User: An aspartate on a target loop sits between two positively charged side chains of an antibody Fv. The target is a bacterial 6-carboxy-5,6,7,8-tetrahydropterin synthase.

Target sequence: MQELIITKIFSFGAAHNLDSYHGKCENLHGHNYRLEVSVKGVPDNEGMVIDYKVLKEIINKTVIEKLDHKYLNEVLDFSPTSENLLIWMKEKLENKLNSENYKLYKLVLWETESNKASIYV

Starting antibody: VH: EVQLVESGGGLIQPGGSLRLSCAASGLTENIDGDSWVRQAPGKGLEWVSVITDSGGTSYADSVKGRFTISRDNSKNTLYLQMNSLRAEDTAVYYCARRQSGIDSWGQGTLVTVSS VL: DIQMTQSPSSLSASVGDRVTITCQASQDRVFEFNWYQQKPGKAPKLLIYDADNLQTGVPSRFSGSGSGTDFTFTISSLQPEDIATYYCQQKRNRRRTFGQGTRLEIK

Modelled complex:
């Protein structure tokens, strides 16, 4: 049986403040985040690991709509670093993207075009 | 697994002050936030205050200006300083923590404000 | 603040019945919506988080649904140990609001 990895890419814009003695982040900063969601599994009888429309709906409702156009420090109880956002996203998604033939595999969050963080599930 | 134990409740006269403590055991990483929730005898749950991982705080309107939430990370302990206590503050006070997808509550401590 | 109107205030049902409790938020701005169970003399226990996620260790007869302003909690087949008061809770920003509670009794 052939296992495959399906990846869908999402974008959202959000602002945050992070305390850092090294960075001195004193003001609101906006980012255009890029989120890669990877699901691993075996194709079903119709040849799909997961329907891209279903994946899109889950990610939009669970993550994107909660963060997009938000001041993250106000909506989240934790410091909104890329690492902490990934931990939060994994918690919200791993049971929703877990079925008999597939499961959540990896999340990658790009804060800029050159800076990313990743979490394996 | 996190265990929470409240202390500092008791009988106090109106206008008095008490400090509640909530000692947490277990890991200290991935804390989403710590809360105080109270329940007057025979009544429902009322949120009192929260302190987030980043140190941001918020208070119910009924206690704002009188109560202060704080956390000592070196002792893994949550506090609620209660000043200018009123009869309507009489309740069982619970601490609660959300951490790594686990929701933990203490057993509660009774605060009675009466002449 | 977002007000939570929970219905009914009390409810009697027989073992095996399907039980439904509803909560209505005053505004369509809820960030996270939760359901708690509180048995007499005990601390509250989280059953459902983020509207429809079953907390680890909670029996599958419990479920939640809803979005926007309307949220529903369901027990598919009521058991004797489900005698409790049930509370909805909303979370937005750093603020939380509980519903007034639903006392559930077995008939």

How does the starting design sit?

Advisor: All structures and binding outcomes here are predictions, with no measurements behind them. Numbering runs sequentially along each chain. The aspartate, target Asp77, forms salt bridges with light-chain Lys91 and Arg96. Nearby, light-chain acids pair with Lys66, Lys92 and Lys96 on the target's helices.

User: Do heavy-chain D53T and light-chain R96Y together compromise binding?

Advisor: Yes, predicted binding weakens, and no reliable pose emerges. Heavy-chain Asp53 has a backbone hydrogen bond to target Asp77 and lies against target Phe78. Tyrosine cannot replace light-chain Arg96's salt bridge, though this round cannot separate the swaps.

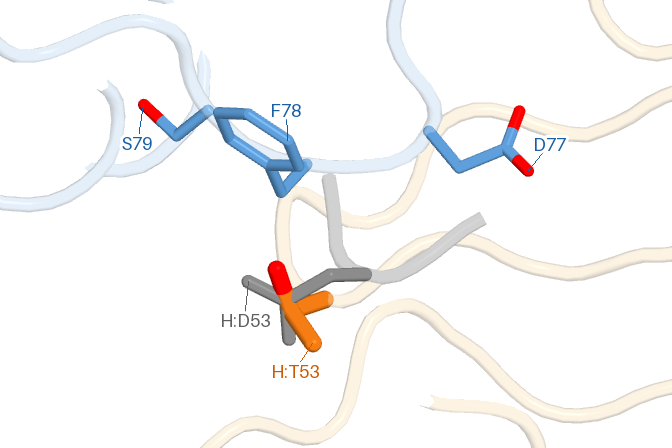
Heavy-chain D53T, old side chain gray and new orange, with target Asp77, Phe78 and Ser79 in blue. Only one of the repeated predictions is pictured each time, with dashes for its possible hydrogen bonds; the text counts only contacts that most of the models share.

User: Can you tell me whether heavy-chain S54T damages the interface?

Advisor: Yes, binding is expected to suffer. The serine has no lasting target contact, and threonine leaves the pose uncertain, so the contacts offer no explanation.

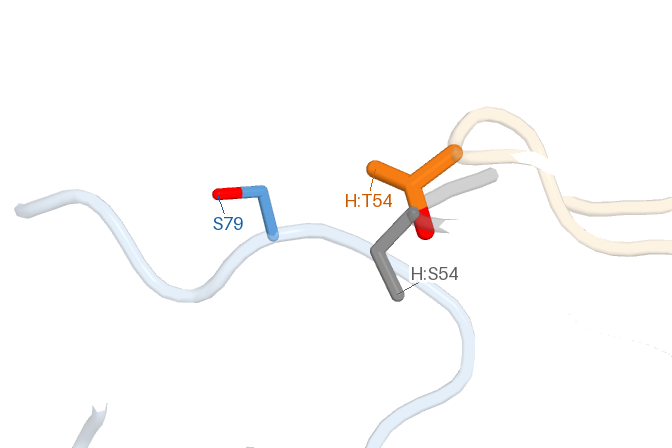
Heavy-chain S54T with target Ser79.

User: What happens to affinity with heavy-chain S54Y and S100F?

Advisor: Predicted affinity rises, and this becomes the working design. Neither serine holds the target steadily, nor does the new phenylalanine. Heavy-chain Tyr54, however, hydrogen-bonds to the backbone of target Asn73 and Leu76 and rests against Asn73 and Phe78. Its reach plausibly helps, though neither swap is tested alone. Heavy-chain Asp32 also comes near the like charge of target Asp77.

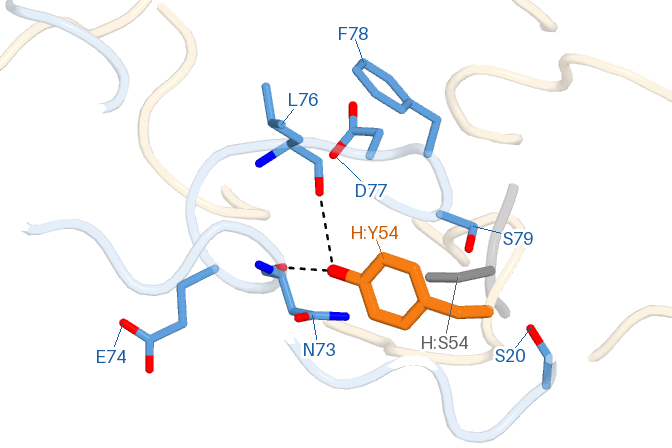
Heavy-chain S54Y with target Asn73, Leu76, Phe78 and their neighbors.

User: Does light-chain R96H weaken binding relative to the working design?

Advisor: Yes, severely in the prediction, with no dependable pose. Histidine is shorter than arginine and mostly neutral, so it probably cannot keep the salt bridge to target Asp77.

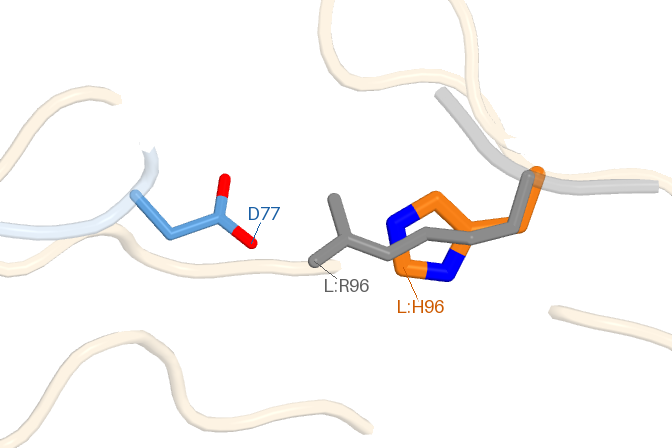
Light-chain R96H laid onto the earlier pose, with target Asp77.

User: Would light-chain E32D and D50W harm the interface?

Advisor: Yes, predicted binding suffers badly, and the placement becomes uncertain. In the working design, light-chain Glu32 pairs with target Lys92, and light-chain Asp50 with target Lys66 and Lys92. Shortening one acid and replacing the other with a bulky neutral ring likely disrupts this charged cluster.

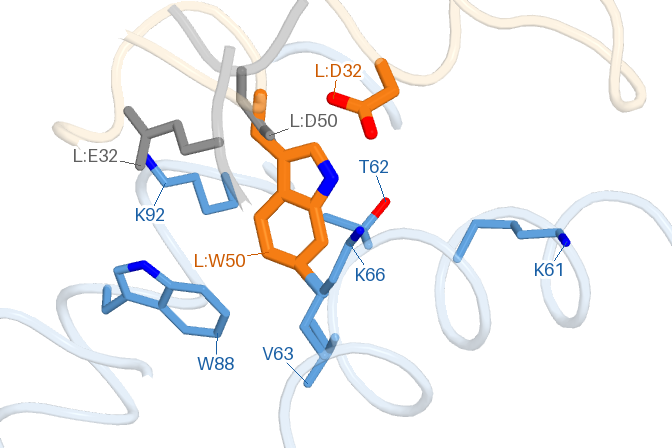
Light-chain D50W and E32D with target Lys66, Trp88, Lys92 and their neighbors.

User: How does affinity respond to heavy-chain T52V with light-chain R94Y?

Advisor: Computed affinity falls sharply, with no trustworthy pose. Heavy-chain Thr52 lies against target Asp77, while light-chain Arg94 only grazes target Asn73, Glu74 and Asp77. Losing a hydroxyl or a positive charge beside this acidic patch could be responsible.

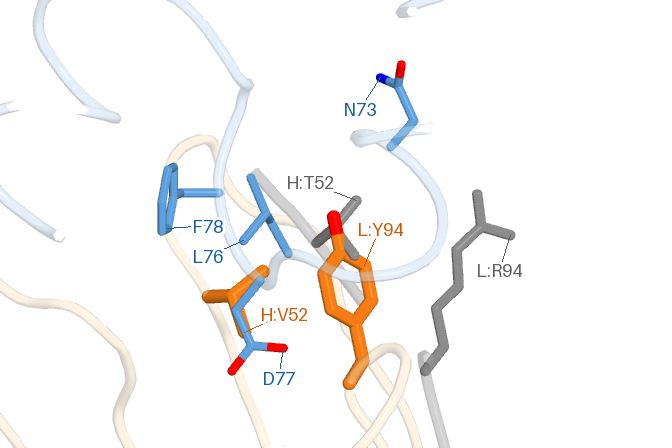
Light-chain R94Y and heavy-chain T52V with target Asn73, Leu76, Asp77 and Phe78.

User: Does heavy-chain G101V compromise binding?

Advisor: No, it is a predicted improvement and joins the working design. Glycine only brushes target Glu91, whereas valine packs against it, and heavy-chain Phe100 now settles onto target Trp88 and Glu91. That packing apparently outweighs the contacts Glu91 loses: a salt bridge with heavy-chain Arg98, and a hydrogen bond and packing with light-chain Tyr49.

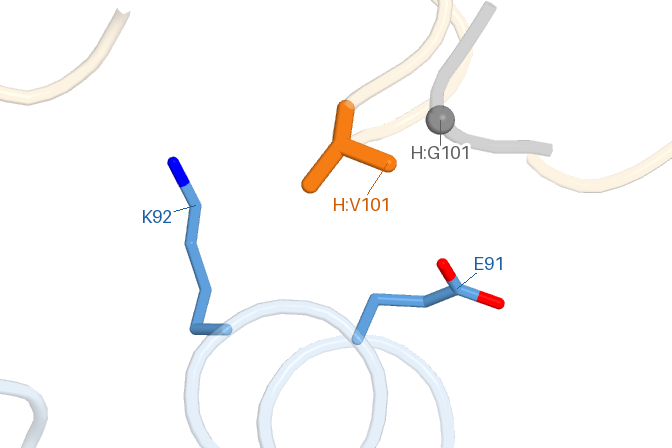
Heavy-chain G101V with target Glu91 and Lys92, the old binder laid onto the new pose.

User: Is the interface damaged by heavy-chain G33Q with light-chain K91F?

Advisor: Yes, heavily, according to the prediction, which finds no reliable pose. Phenylalanine cannot supply light-chain Lys91's salt bridge to target Asp77. Glutamine may also crowd that aspartate, which heavy-chain Gly33 just skims.

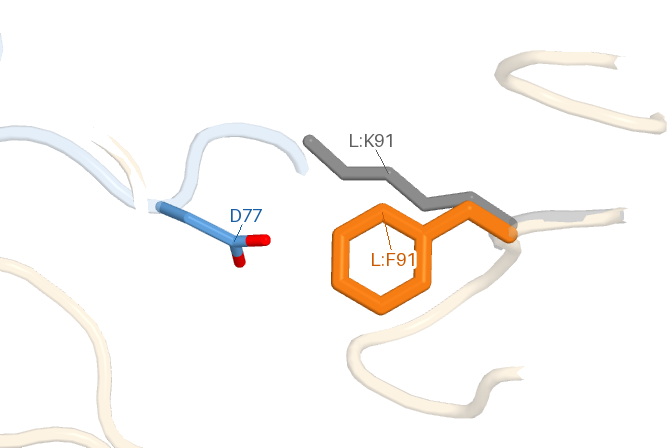
Light-chain K91F laid onto the earlier pose, with target Asp77.

User: What happens to affinity with light-chain R96Y alone?

Advisor: Predicted affinity drops steeply, and the pose is unresolved. Like histidine, tyrosine puts a ring where arginine pairs with target Asp77, suggesting that this position needs a long, positive side chain.

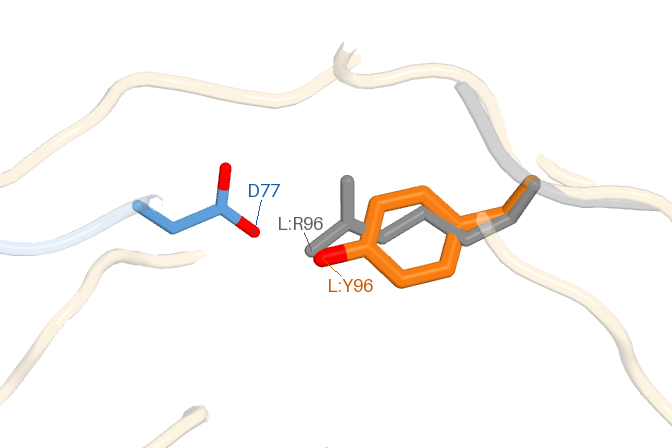
Light-chain R96Y laid onto the earlier pose, with target Asp77.

User: Does light-chain E32D alone compromise binding?

Advisor: Yes, modelled binding weakens. Aspartate keeps the salt bridge to target Lys92, and light-chain Asp50 gains packing against that lysine. The contacts show no clear loss, though the shorter acid may pair less comfortably.

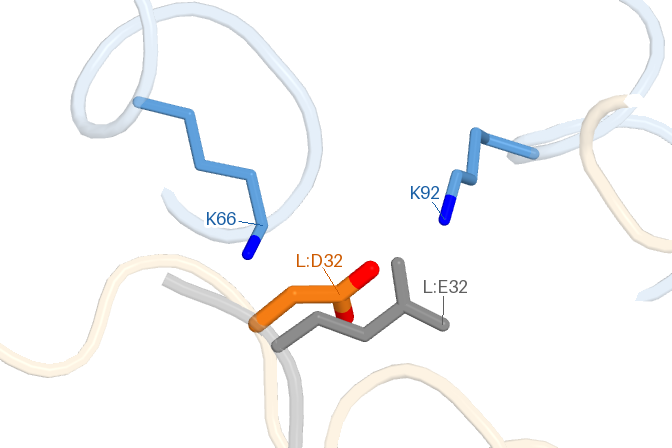
Light-chain E32D with target Lys66 and Lys92.

User: Would heavy-chain D53A hurt the interface?

Advisor: Yes, binding is predicted to suffer. Alanine keeps both the backbone hydrogen bond to target Asp77 and the packing on target Phe78, so the contacts leave this unexplained.

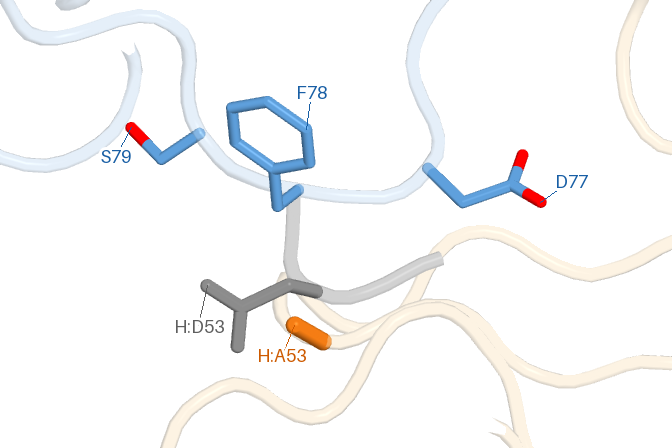
Heavy-chain D53A with target Asp77, Phe78 and Ser79.

User: Where does affinity go with light-chain F31V and Y49A?

Advisor: Far down in the prediction, with no convincing pose. Light-chain Phe31 nestles against target Lys66, Val75, Leu76 and Trp88, with a backbone hydrogen bond to Lys66. Valine probably underfills that patch. Light-chain Tyr49, in the framework, only grazes the target by now, but its loss may also count.

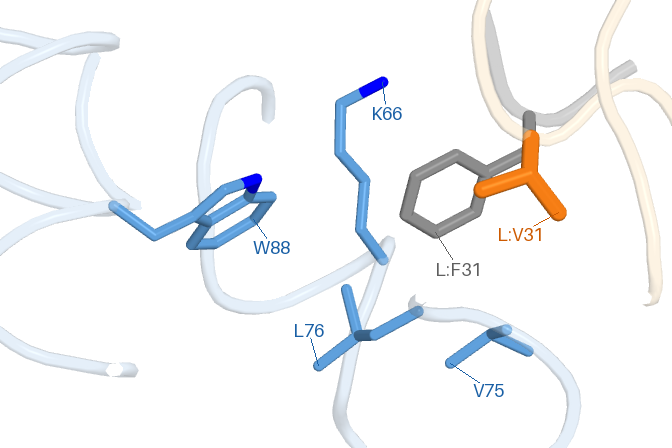
Light-chain F31V with target Lys66, Val75, Leu76 and Trp88.

User: Do heavy-chain Y54H and light-chain D50Q compromise binding?

Advisor: Yes, the predicted loss is large and the pose uncertain. Heavy-chain Tyr54 at this stage rests on target Asn73 and Ser79, which a smaller ring may reach less well. Glutamine lacks the charge that pairs light-chain Asp50 with target Lys66 and Lys92. Either swap could be the cause.

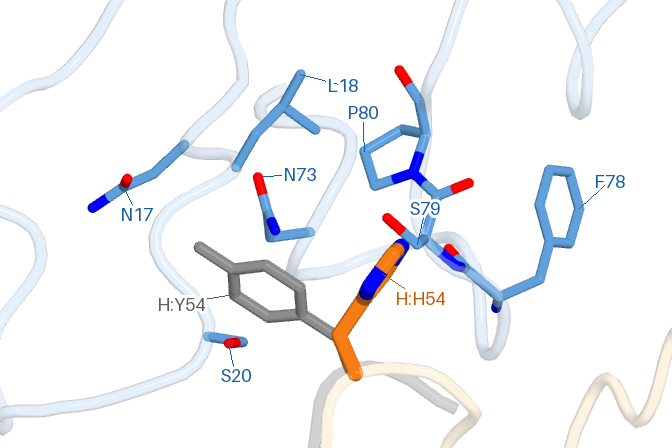
Heavy-chain Y54H laid onto the earlier pose, with target Asn73, Phe78, Ser79 and their neighbors.

User: Can you say whether light-chain F31M damages the interface?

Advisor: Yes, binding is expected to suffer greatly, and no firm pose appears. Methionine is hydrophobic but flexible, so the patch around target Val75, Leu76 and Trp88 seems to prefer phenylalanine's flat, rigid ring.

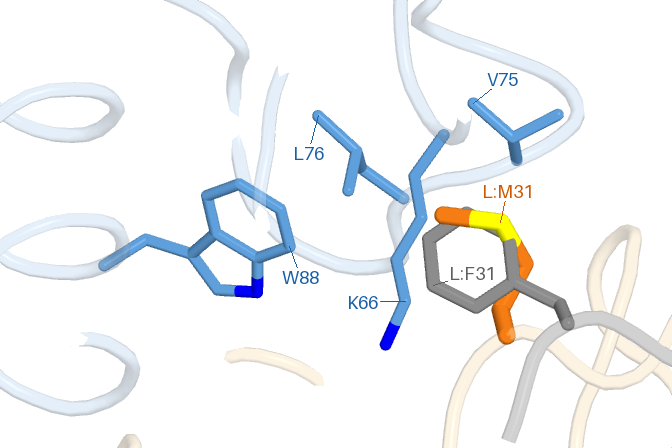
Light-chain F31M with target Lys66, Val75, Leu76 and Trp88.

User: What happens to affinity with light-chain N53S and R92F?

Advisor: Computed affinity rises, and both swaps enter the working design. Light-chain Asn53 hardly meets target Lys96, whereas serine hydrogen-bonds to it. Neither residue at light-chain position 92 makes a steady target contact. The new bond may explain the gain, but the swaps are not separated.

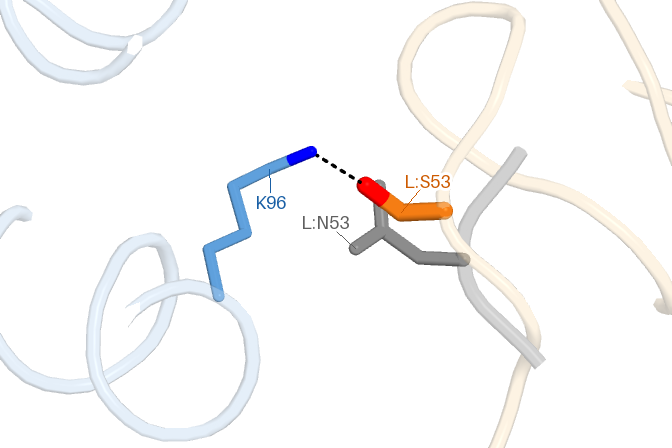
Light-chain N53S with target Lys96.

User: Which design is best overall?

Advisor: The one carrying heavy-chain S54Y, S100F and G101V with light-chain N53S and R92F. It has a confidently modelled interface and is predicted to bind far better than the start.

Final antibody: VH: EVQLVESGGGLIQPGGSLRLSCAASGLTENIDGDSWVRQAPGKGLEWVSVITDYGGTSYADSVKGRFTISRDNSKNTLYLQMNSLRAEDTAVYYCARRQFVIDSWGQGTLVTVSS VL: DIQMTQSPSSLSASVGDRVTITCQASQDRVFEFNWYQQKPGKAPKLLIYDADSLQTGVPSRFSGSGSGTDFTFTISSLQPEDIATYYCQQKFNRRRTFGQGTRLEIK

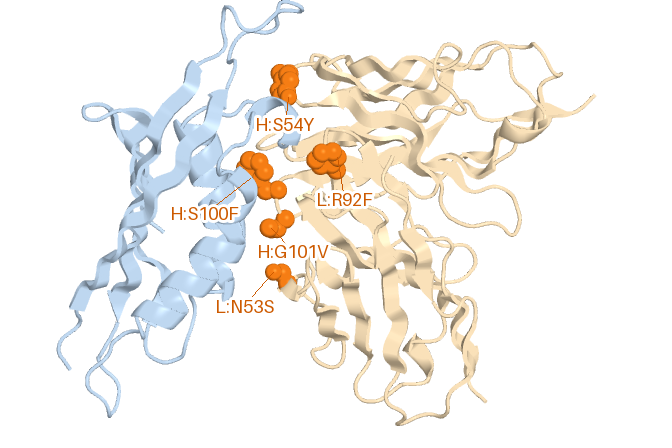
The final complex, target pale blue and binder pale orange, with side chains that differ from the start as orange spheres.

User: What does this target want from a binder?

Advisor: The predictions favor positive partners for target Asp77, namely light-chain Arg96 and probably Lys91, with heavy-chain Thr52 and Asp53 alongside the loop. For the target's lysines they favor light-chain acids: Glu32 for Lys92, Asp50 for Lys66 and Lys92, and Asp52 for Lys61 and Lys96. Light-chain Ser53 adds a hydrogen bond to that last lysine.

They also favor well-placed rings and nonpolar packing. Light-chain Phe31 covers target Val75 and Leu76, and heavy-chain Tyr54 reaches the target backbone at Asn73 and Leu76. Heavy-chain Phe100 lies across target Phe78, Ile87, Trp88 and Glu91, with heavy-chain Val101 against target Glu91 and Lys92.

They disfavor neutral replacements for the charges around target Asp77 and Lys66, methionine in place of light-chain Phe31, and trimming light-chain Glu32 or heavy-chain Asp53, even when the contacts appear to survive.